Q: The target is the REDY-like protein HapK from Burkholderiales.

Target sequence: MKKYLTIAMTNAAEGREADYNDWYENQHVFDVLAIPGVKSAQRFRMSDQSRQQLGYRYMALYEIETADITDIHKAIAQRAGTAAMPRSDAVGTDRMFLDYEVISPRITAEEAEAKRPKS

Starting minibinder: EEEEEEEEEERLEKLLKELKELLEILEEKGEDMDEVWEEIEEIKKSGNPEELIEFVQDMLNDIMFYLLFGEEEEEQKR

A model of the two together, with the target as the first chain:
């Protein structure tokens, strides 16, 4: 099994921000989580204080465990547009999907602090 | 140099396999993909794996976005 972080960057269609966020938060995220191998999801909005601004206001991160990431792609393709994963016309046309493979363990600040010498 | 070309060709073959699988899923859903199949065949004739990989990756992204969100200009075919 391999572990991935899948990144979906999207925008709301013009004037559809409320519909887009409602669909994403209350429908779409759960439909993606229903795919075997998708372990978690979290949504983000680009901070106004970010020093670099991409053309994507919103981002969803999914933690995935799978032997082959293309199995996740196929599952999405099979489900999208069906009752298992309804579409929304509130999503804008600028979109980007990326898959990153995990290459290191997750390290928390607490784990790192516990290893530091005490003064 | 020659090893890099073989790796790119293997990567291209893998991407084309995935693209075929997605197109078959779209056809099972009732979509007419004939123009996409024709374009893939034209691109394969170019013989430049790096350019083909980029094109196929863009096409895979476009297909996934279509499946998830639909296209503004595309008519329902079913």
């Amino acid at each position: 099994m391999k572990k991935y972080l899948t990144i979906a960057m999207t925008n709301a269609a013009e004037g559809r921000e409320a519909d887009y966020n409602d669909w994403y938060e209350n429908q779409h995220v759960f439909d993606v989580l229903a795919i075997p191998g998708v372990k978690s999801a979290q949504r983000f909005r680009m901070s106004d204080q970010s020093r670099q601004q991409l053309g994507y206001r919103y981002m969803a991160l999914y933690e995935i465990e799978t032997a082959d990431i293309t199995d996740i792609h196929k599952a999405i393709a099979q489900r999208a547009g069906t009752a298992a994963m309804p579409r929304s016309d509130a999503v804008g046309t600028d979109r980007m999907f990326l898959d990153y493979e995990v290459i290191s363990p997750r390290i928390t600040a607490e784990e790192a602090e516990a290893k530091r010498p005490k003064s | 140099e020659e090893e890099e070309e073989e790796e790119e060709e293997e990567r291209l073959e893998k991407l084309l396999k995935e693209l075929k699988e997605l197109l078959e899923i779209l056809e099972e859903k009732g979509e007419d993909m004939d123009e996409v199949w024709e374009e893939i065949e034209e691109i394969k004739k170019s013989g430049n794996p790096e350019e083909l990989i980029e094109f196929v990756q863009d096409m895979l992204n476009d297909i996934m976005f279509y499946l998830l969100f639909g296209e503004e200009e595309e008519e329902q075919k079913r």

A: All structures and outcomes here are predictions, with no measured affinities behind them.

Q: The first mutant carries E18R, M64R, F65L and L68Y. In the binder's first helix, Glu18 touches the target's Thr70 and hydrogen-bonds to His73. In its third, Met64, Phe65 and Leu68 together cover the target's His73, Ile76, Arg95, Met96 and Phe97. Is the mutant expected to lose affinity?

A: Yes, predicted affinity drops, and no reliable complex emerges. Two arginines near His73 or a larger residue against Ile76 may fit poorly, but none can be blamed individually. The starting design remains the baseline.

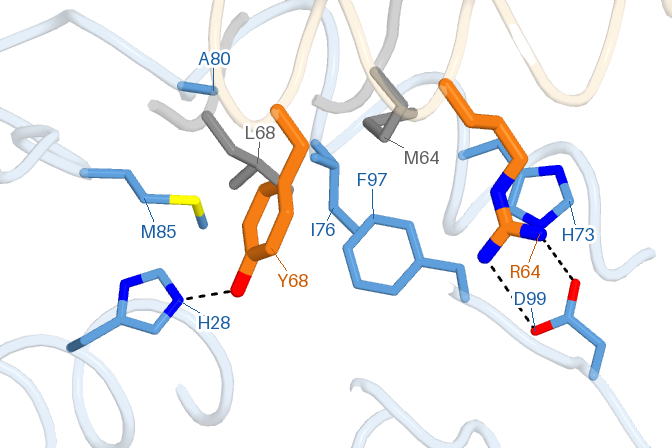
L68Y and M64R near the target's His73, Ile76 and Phe97, with old side chains gray, new ones orange and target residues blue. Throughout, dashed lines are the polar contacts of just the one model drawn; the text goes by what most predictions agree on, which may be fewer bonds.

Q: Binder Glu21 forms a salt bridge with the target's Lys74, and Ile25, a turn along, rests on Ala77 and Gln78. Does E21Y with I25W gain or lose modelled affinity?

A: It is predicted to lose affinity, and its placement is uncertain. Removing the charge pair or crowding the helix with two rings could be responsible.

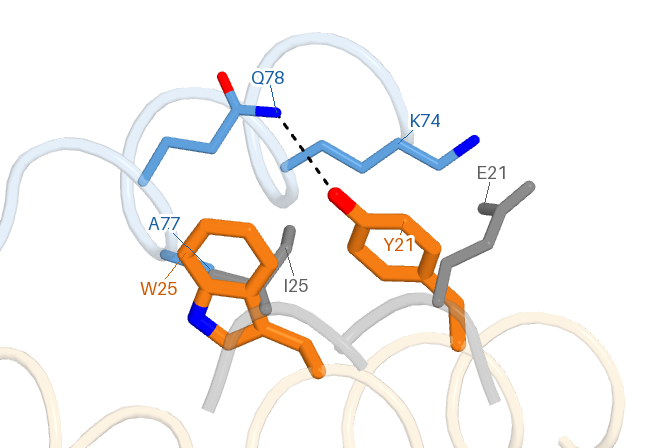
I25W and E21Y beside the target's Lys74, Ala77 and Gln78.

Q: How would you classify I25E alone, at that same contact with the target's Ala77 and Gln78?

A: Affinity-reducing, by prediction, with no dependable binding arrangement. A carboxylate is probably a poor cover for alanine's methyl group.

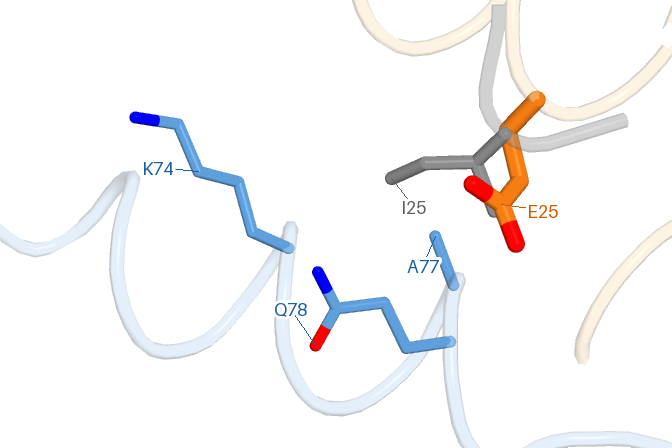
I25E beside the target's Lys74, Ala77 and Gln78.

Q: Phe69, late in the binder's third helix, lies against the target's Val91, Arg95 and Phe97. Is F69Y predicted to cost affinity?

A: No, computed affinity is about the same, and the baseline stays. Tyrosine keeps those contacts and adds the target's Trp23, so the site seems to tolerate a hydroxyl on the ring.

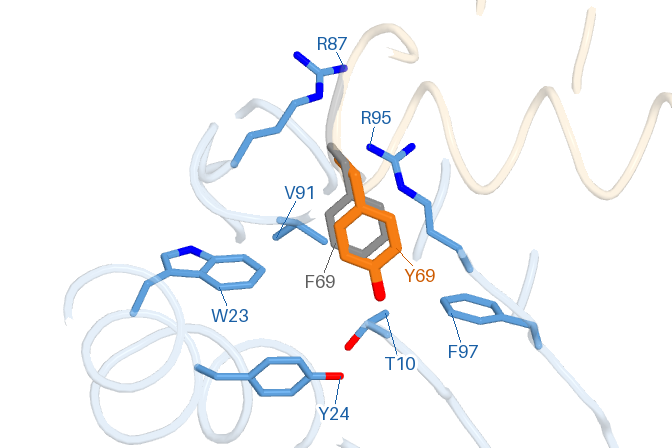
F69Y among the target's Trp23, Val91, Arg95 and Phe97.

Q: Binder Met64 sits on the target's His73, Ile76 and Phe97. Is M64E expected to strengthen or weaken binding?

A: It weakens predicted binding and leaves the docking unresolved. Burying a charge against this largely nonpolar patch is probably costly.

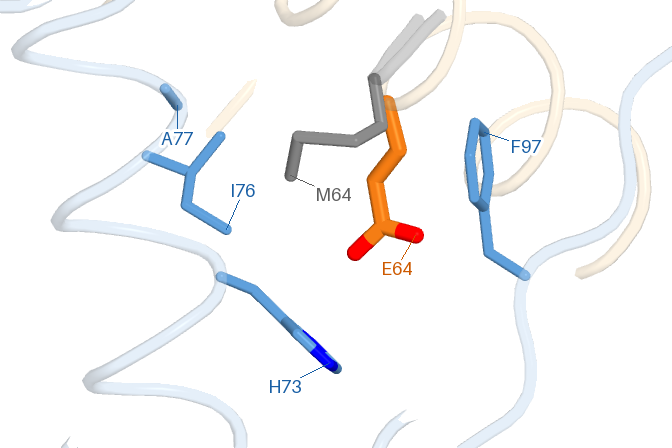
M64E near the target's His73, Ile76 and Phe97.

Q: Classify F69M, which replaces the binder's ring against the target's Val91, Arg95 and Phe97.

A: Affinity-reducing in the prediction, without a trustworthy pose. Since tyrosine is tolerated, the site probably needs a broad, flat ring as well as hydrophobicity.

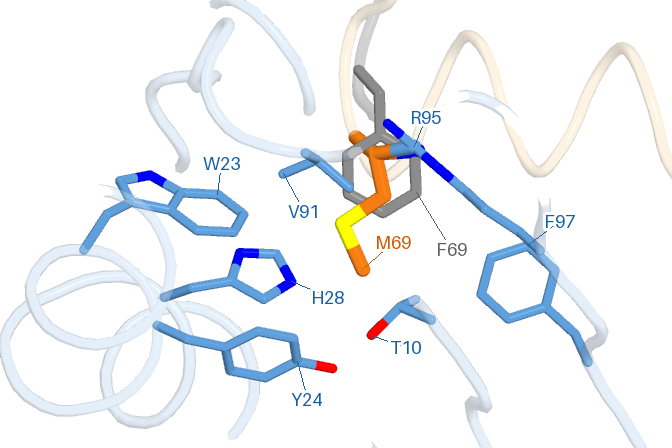
F69M among the target's Trp23, Val91, Arg95 and Phe97.

Q: Leu67, in the binder's third helix, touches the target's Ala77, and its backbone hydrogen-bonds to Arg87. Does L67A lose computed affinity?

A: No, it gains predicted affinity and becomes the baseline. Alanine keeps both interactions. Binder Leu22 now meets the target's Lys74, while Glu18 loses its packing on His73 and Met64 its contact with Phe97. A smaller side chain may let the helices settle better, though the contacts alone don't explain the gain.

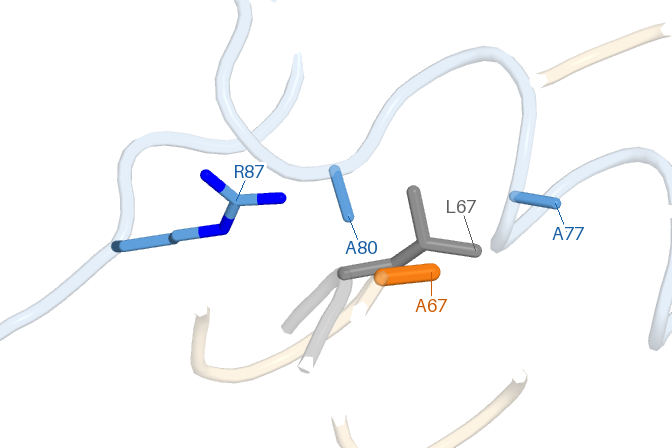
L67A beside the target's Ala77, Ala80 and Arg87.

Q: Binder Met64 now touches the target's His73 and Ile76. Which way does M64I move modelled affinity?

A: Sharply down, by prediction. Isoleucine keeps His73 but misses Ile76, while binder Leu22 picks up His73. The shorter, branched side chain seems to lack methionine's reach.

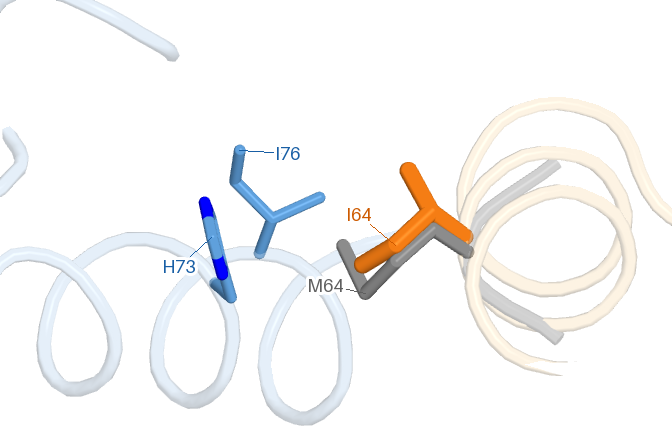
M64I beside the target's His73 and Ile76.

Q: Binder Leu22 touches the target's Lys74; Ile25 covers Lys74, Ala77 and Gln78; Phe69 meets Val91, Arg95 and Phe97; and Glu72, in the following loop, grazes Thr93. How do L22F, I25S, F69A and E72T classify together?

A: Strongly affinity-reducing, as modelled, with no convincing complex. Shrinking two nonpolar anchors, at 25 and 69, is a plausible cause, though neither replacement is isolated.

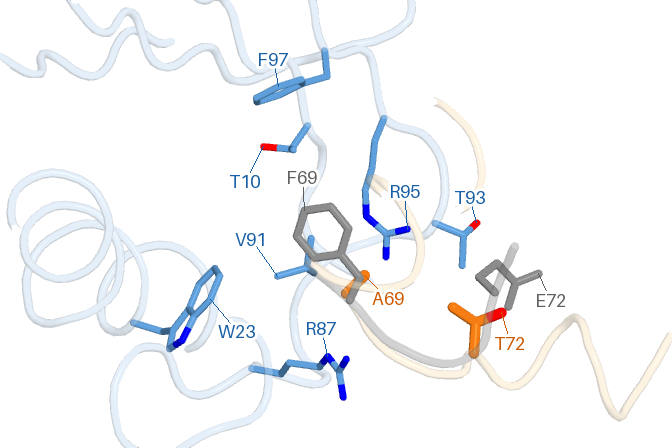
F69A and E72T near the target's Val91, Thr93, Arg95 and Phe97.

Q: The next mutant combines E21D, L22I, F65L and E72T. Binder Glu21 and Leu22 both contact the target's Lys74, Phe65 lies on Arg95 and Phe97, and Glu72 brushes Thr93. Is computed affinity lost?

A: No, predicted affinity rises, and all four are carried forward. Asp21 keeps the salt bridge, Ile22 makes only glancing contact, Leu65 adds the target's Met96, and Thr72 settles on Thr93. Binder Phe69 also gains the target's Thr10 and Trp23, and the backbone of binder Gly70 bonds to Arg95. The third helix's end may seat more snugly, but the credit belongs to the set.

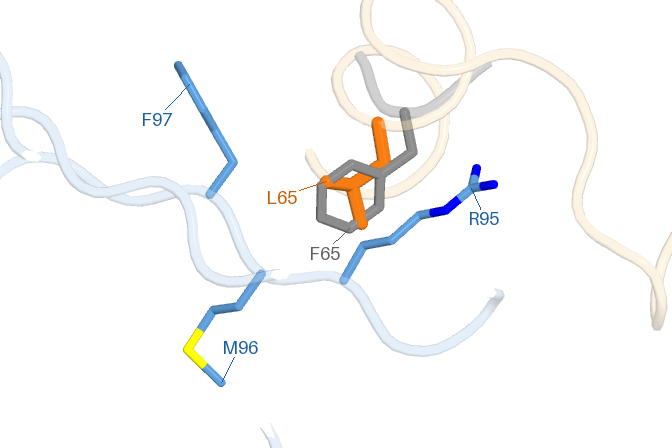
F65L against the target's Arg95, Met96 and Phe97.

Q: Glu50, in the binder's third helix, has no lasting target contact. Is E50R expected to gain or lose affinity?

A: Neither, in the prediction, so the baseline stands. Arginine makes no lasting contact either, which probably explains why the charge reversal matters little.

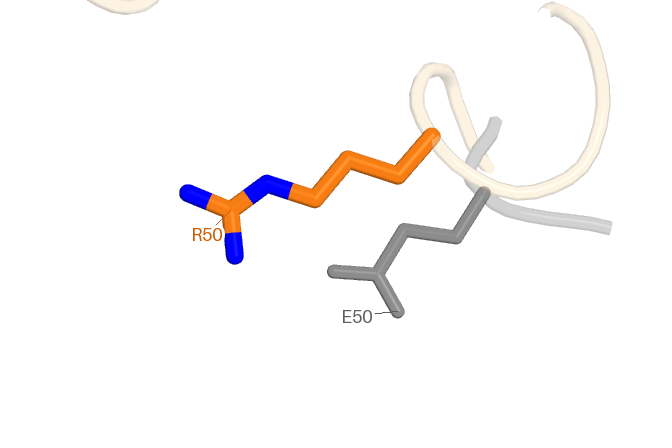
E50R, with no target residue close enough to be drawn.

Q: Classify I22L, L26M, N61Y and E71D together. The old binder residues all make faint contacts: Ile22 with the target's His73, Lys74 and Ala77, Leu26 with Ala77, Asn61 with Phe97, and Glu71 with Arg95.

A: Neutral by prediction, and none is kept. Leu22 rests on His73 and Lys74, and Tyr61 touches Met96 and bonds to Arg95's backbone. Met26 stays marginal, Asp71 disengages, and binder Lys29 loses its bond to the target's Gln78 backbone. Gains and losses at the rim may cancel.

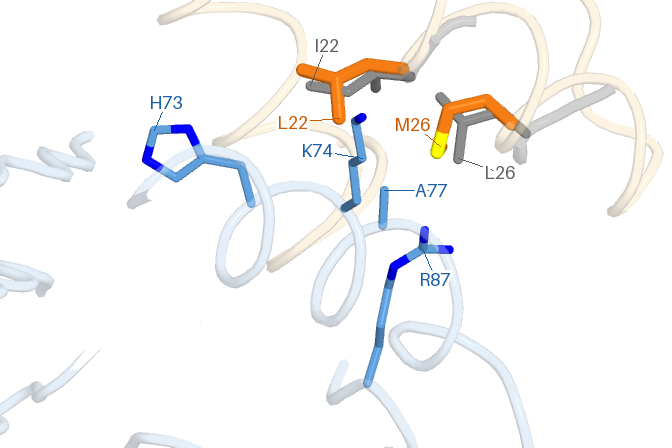
I22L and L26M near the target's His73, Lys74, Ala77 and Arg87.

Q: Binder Glu18 contacts the target's Thr70 and His73, Met64 covers His73 and Ile76, Ala67 meets Ala77 and Arg87, and Leu68 lies on Ile76 and Phe97. Does a mutant with E18T, M64I, A67Y and L68H lose modelled affinity?

A: Yes, predicted affinity falls steeply. Thr18 loses the His73 bond, Ile64 trades Ile76 for Phe97, and Tyr67 leaves Ala77. His68 keeps leucine's contacts and adds a hydrogen bond to the target's His28. M64I is damaging alone and may account for much of the loss.

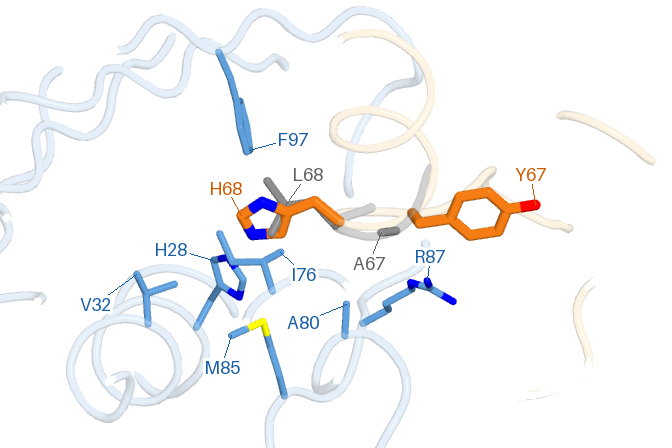
L68H and A67Y near the target's His28, Ile76, Arg87 and Phe97.

Q: Do L26N, E31D, M64E and F69L together raise or lower predicted affinity? Binder Leu26 grazes the target's Ala77, loop residue Glu31 grazes Arg87, Met64 covers His73 and Ile76, and Phe69 meets Thr10, Trp23, Val91 and Arg95.

A: They lower it greatly, as computed. Asn26 and Asp31 make no stable contact, Glu64 keeps only His73, and Leu69 merely skims Arg87 and Ser88. Binder Lys29 also lets go of the target's Gln78. Weakening the anchors at both 64 and 69 is the likely cause.

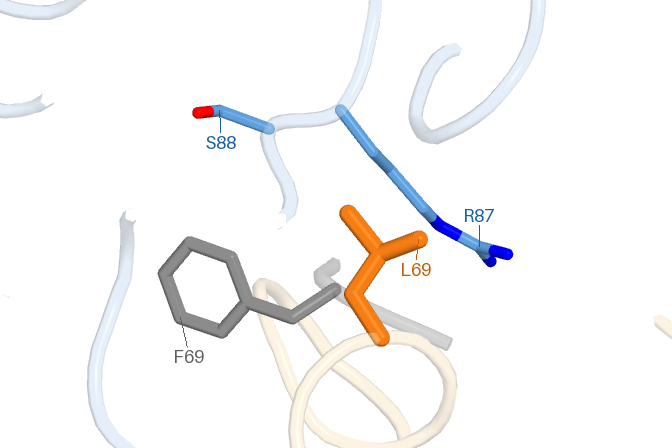
F69L near the target's Arg87 and Ser88, with the old binder laid onto the new pose.

Q: How does M59A classify? Met59 is in the binder's third helix, without persistent target contact.

A: Neutral in the prediction, leaving the baseline unchanged. Alanine also stays clear of the target, so this position seems to contribute little.

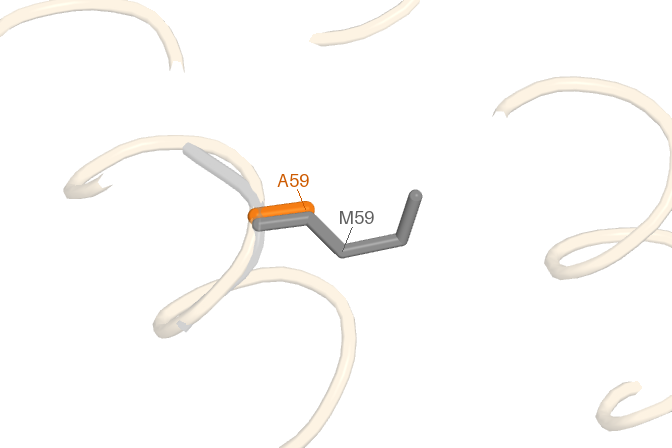
M59A, with no target residue near enough to show.

Q: Binder Ile25 covers the target's Lys74, Ala77 and Gln78; Ala67 meets Ala77 and Arg87; Leu68 lies on Ile76 and Phe97; and Phe69 touches Thr10, Trp23, Val91 and Arg95. Are I25M, A67L, L68N and F69L expected to cost affinity?

A: Yes, the predicted loss is large, and the binder finds no clear placement. The set undoes the helpful alanine, makes a nonpolar contact polar and removes the ring at 69, any of which could contribute.

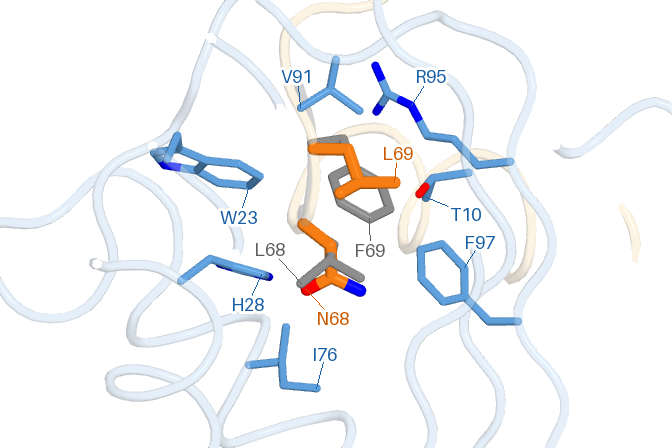
F69L and L68N near the target's Trp23, Ile76, Val91 and Phe97.

Q: In the binder's first helix, Glu18 touches the target's Thr70 and bonds to His73, while Glu28 has no regular partner. Is E18D with E28G a gain or a loss?

A: A predicted gain, making this the baseline. Asp18 hydrogen-bonds to Thr70 instead, and Gly28 stays out of contact. Binder Lys14 gains a salt bridge with the target's Asp68, and binder Asn61 bonds to Phe97's backbone, though hydrogen bonds to Gln78 and Arg87 from binder Lys29 and Tyr66 disappear. The shorter acid may draw the helix closer, but glycine's effect can't be separated.

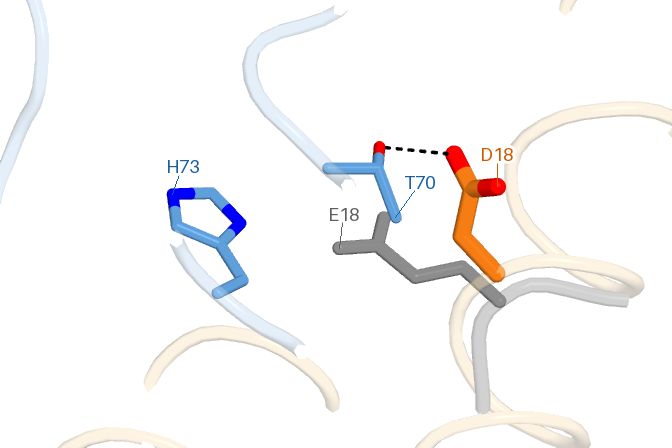
E18D beside the target's Thr70 and His73.

Q: Binder Glu31, in the loop after the first helix, now forms a salt bridge with the target's Arg87. Classify E31H.

A: Affinity-reducing, by prediction, so it is dropped. Histidine makes no sustained contact. Binder Asp18 and Ile22 pick up the target's His73, but the bridge from binder Lys14 to Asp68 also goes. Losing both charge pairs probably outweighs the additions.

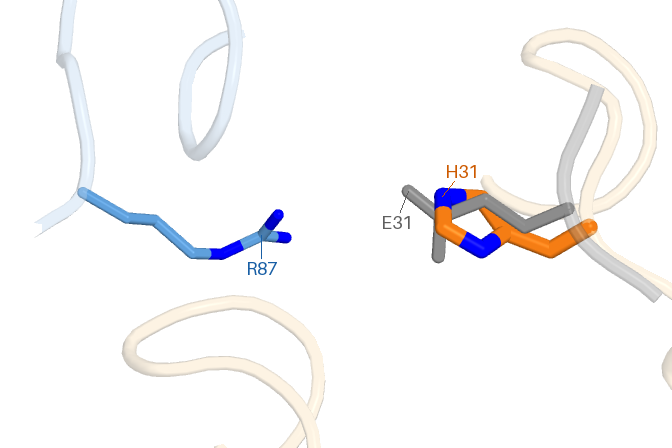
E31H beside the target's Arg87.

Q: Which design is best overall?

A: The one carrying E18D, E21D, L22I, E28G, F65L, L67A and E72T. It is predicted to bind far better than the start, with a confidently modelled interface.

Final sequence: EEEEEEEEEERLEKLLKDLKDILEILEGKGEDMDEVWEEIEEIKKSGNPEELIEFVQDMLNDIMLYALFGETEEEQKR

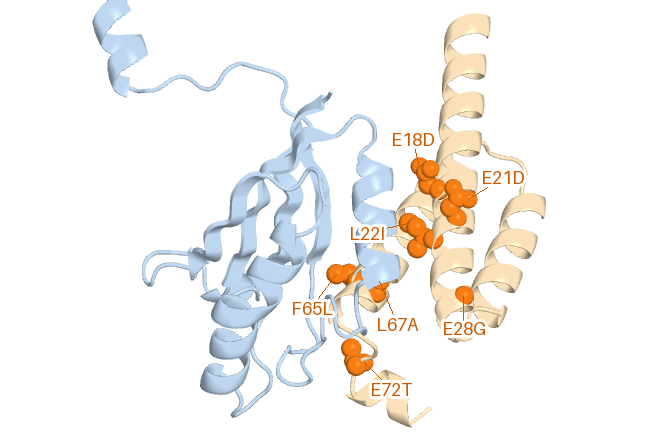
The whole final complex, with the target pale blue, the binder pale orange and side chains that differ from the start as orange spheres.

Q: What does this target want from a binder?

A: The predictions favor a nonpolar center on the binder's third helix: methionine at 64 reaching the target's Ile76, leucines at 65 and 68 around Phe97, and an aromatic ring at 69 near Trp23, Val91 and Arg95. Position 67 does better with alanine than leucine, its backbone holding Arg87. On the first helix, Ile25 covers the target's Ala77.

Around that center, they favor polar partners: binder Lys14 for the target's Asp68, Asp18 for Thr70, Asp21 for Lys74, Lys29 for the backbone at Ala77 and Ala80, and Glu31 for Arg87. Support for Asp18, Asp21 and Leu65 comes only from combined replacements, and support for Lys14 and Lys29 only from contacts.

They disfavor an acid at 25 or 64, a short branched residue at 64, and losing either the ring at 69 or the acid at 31.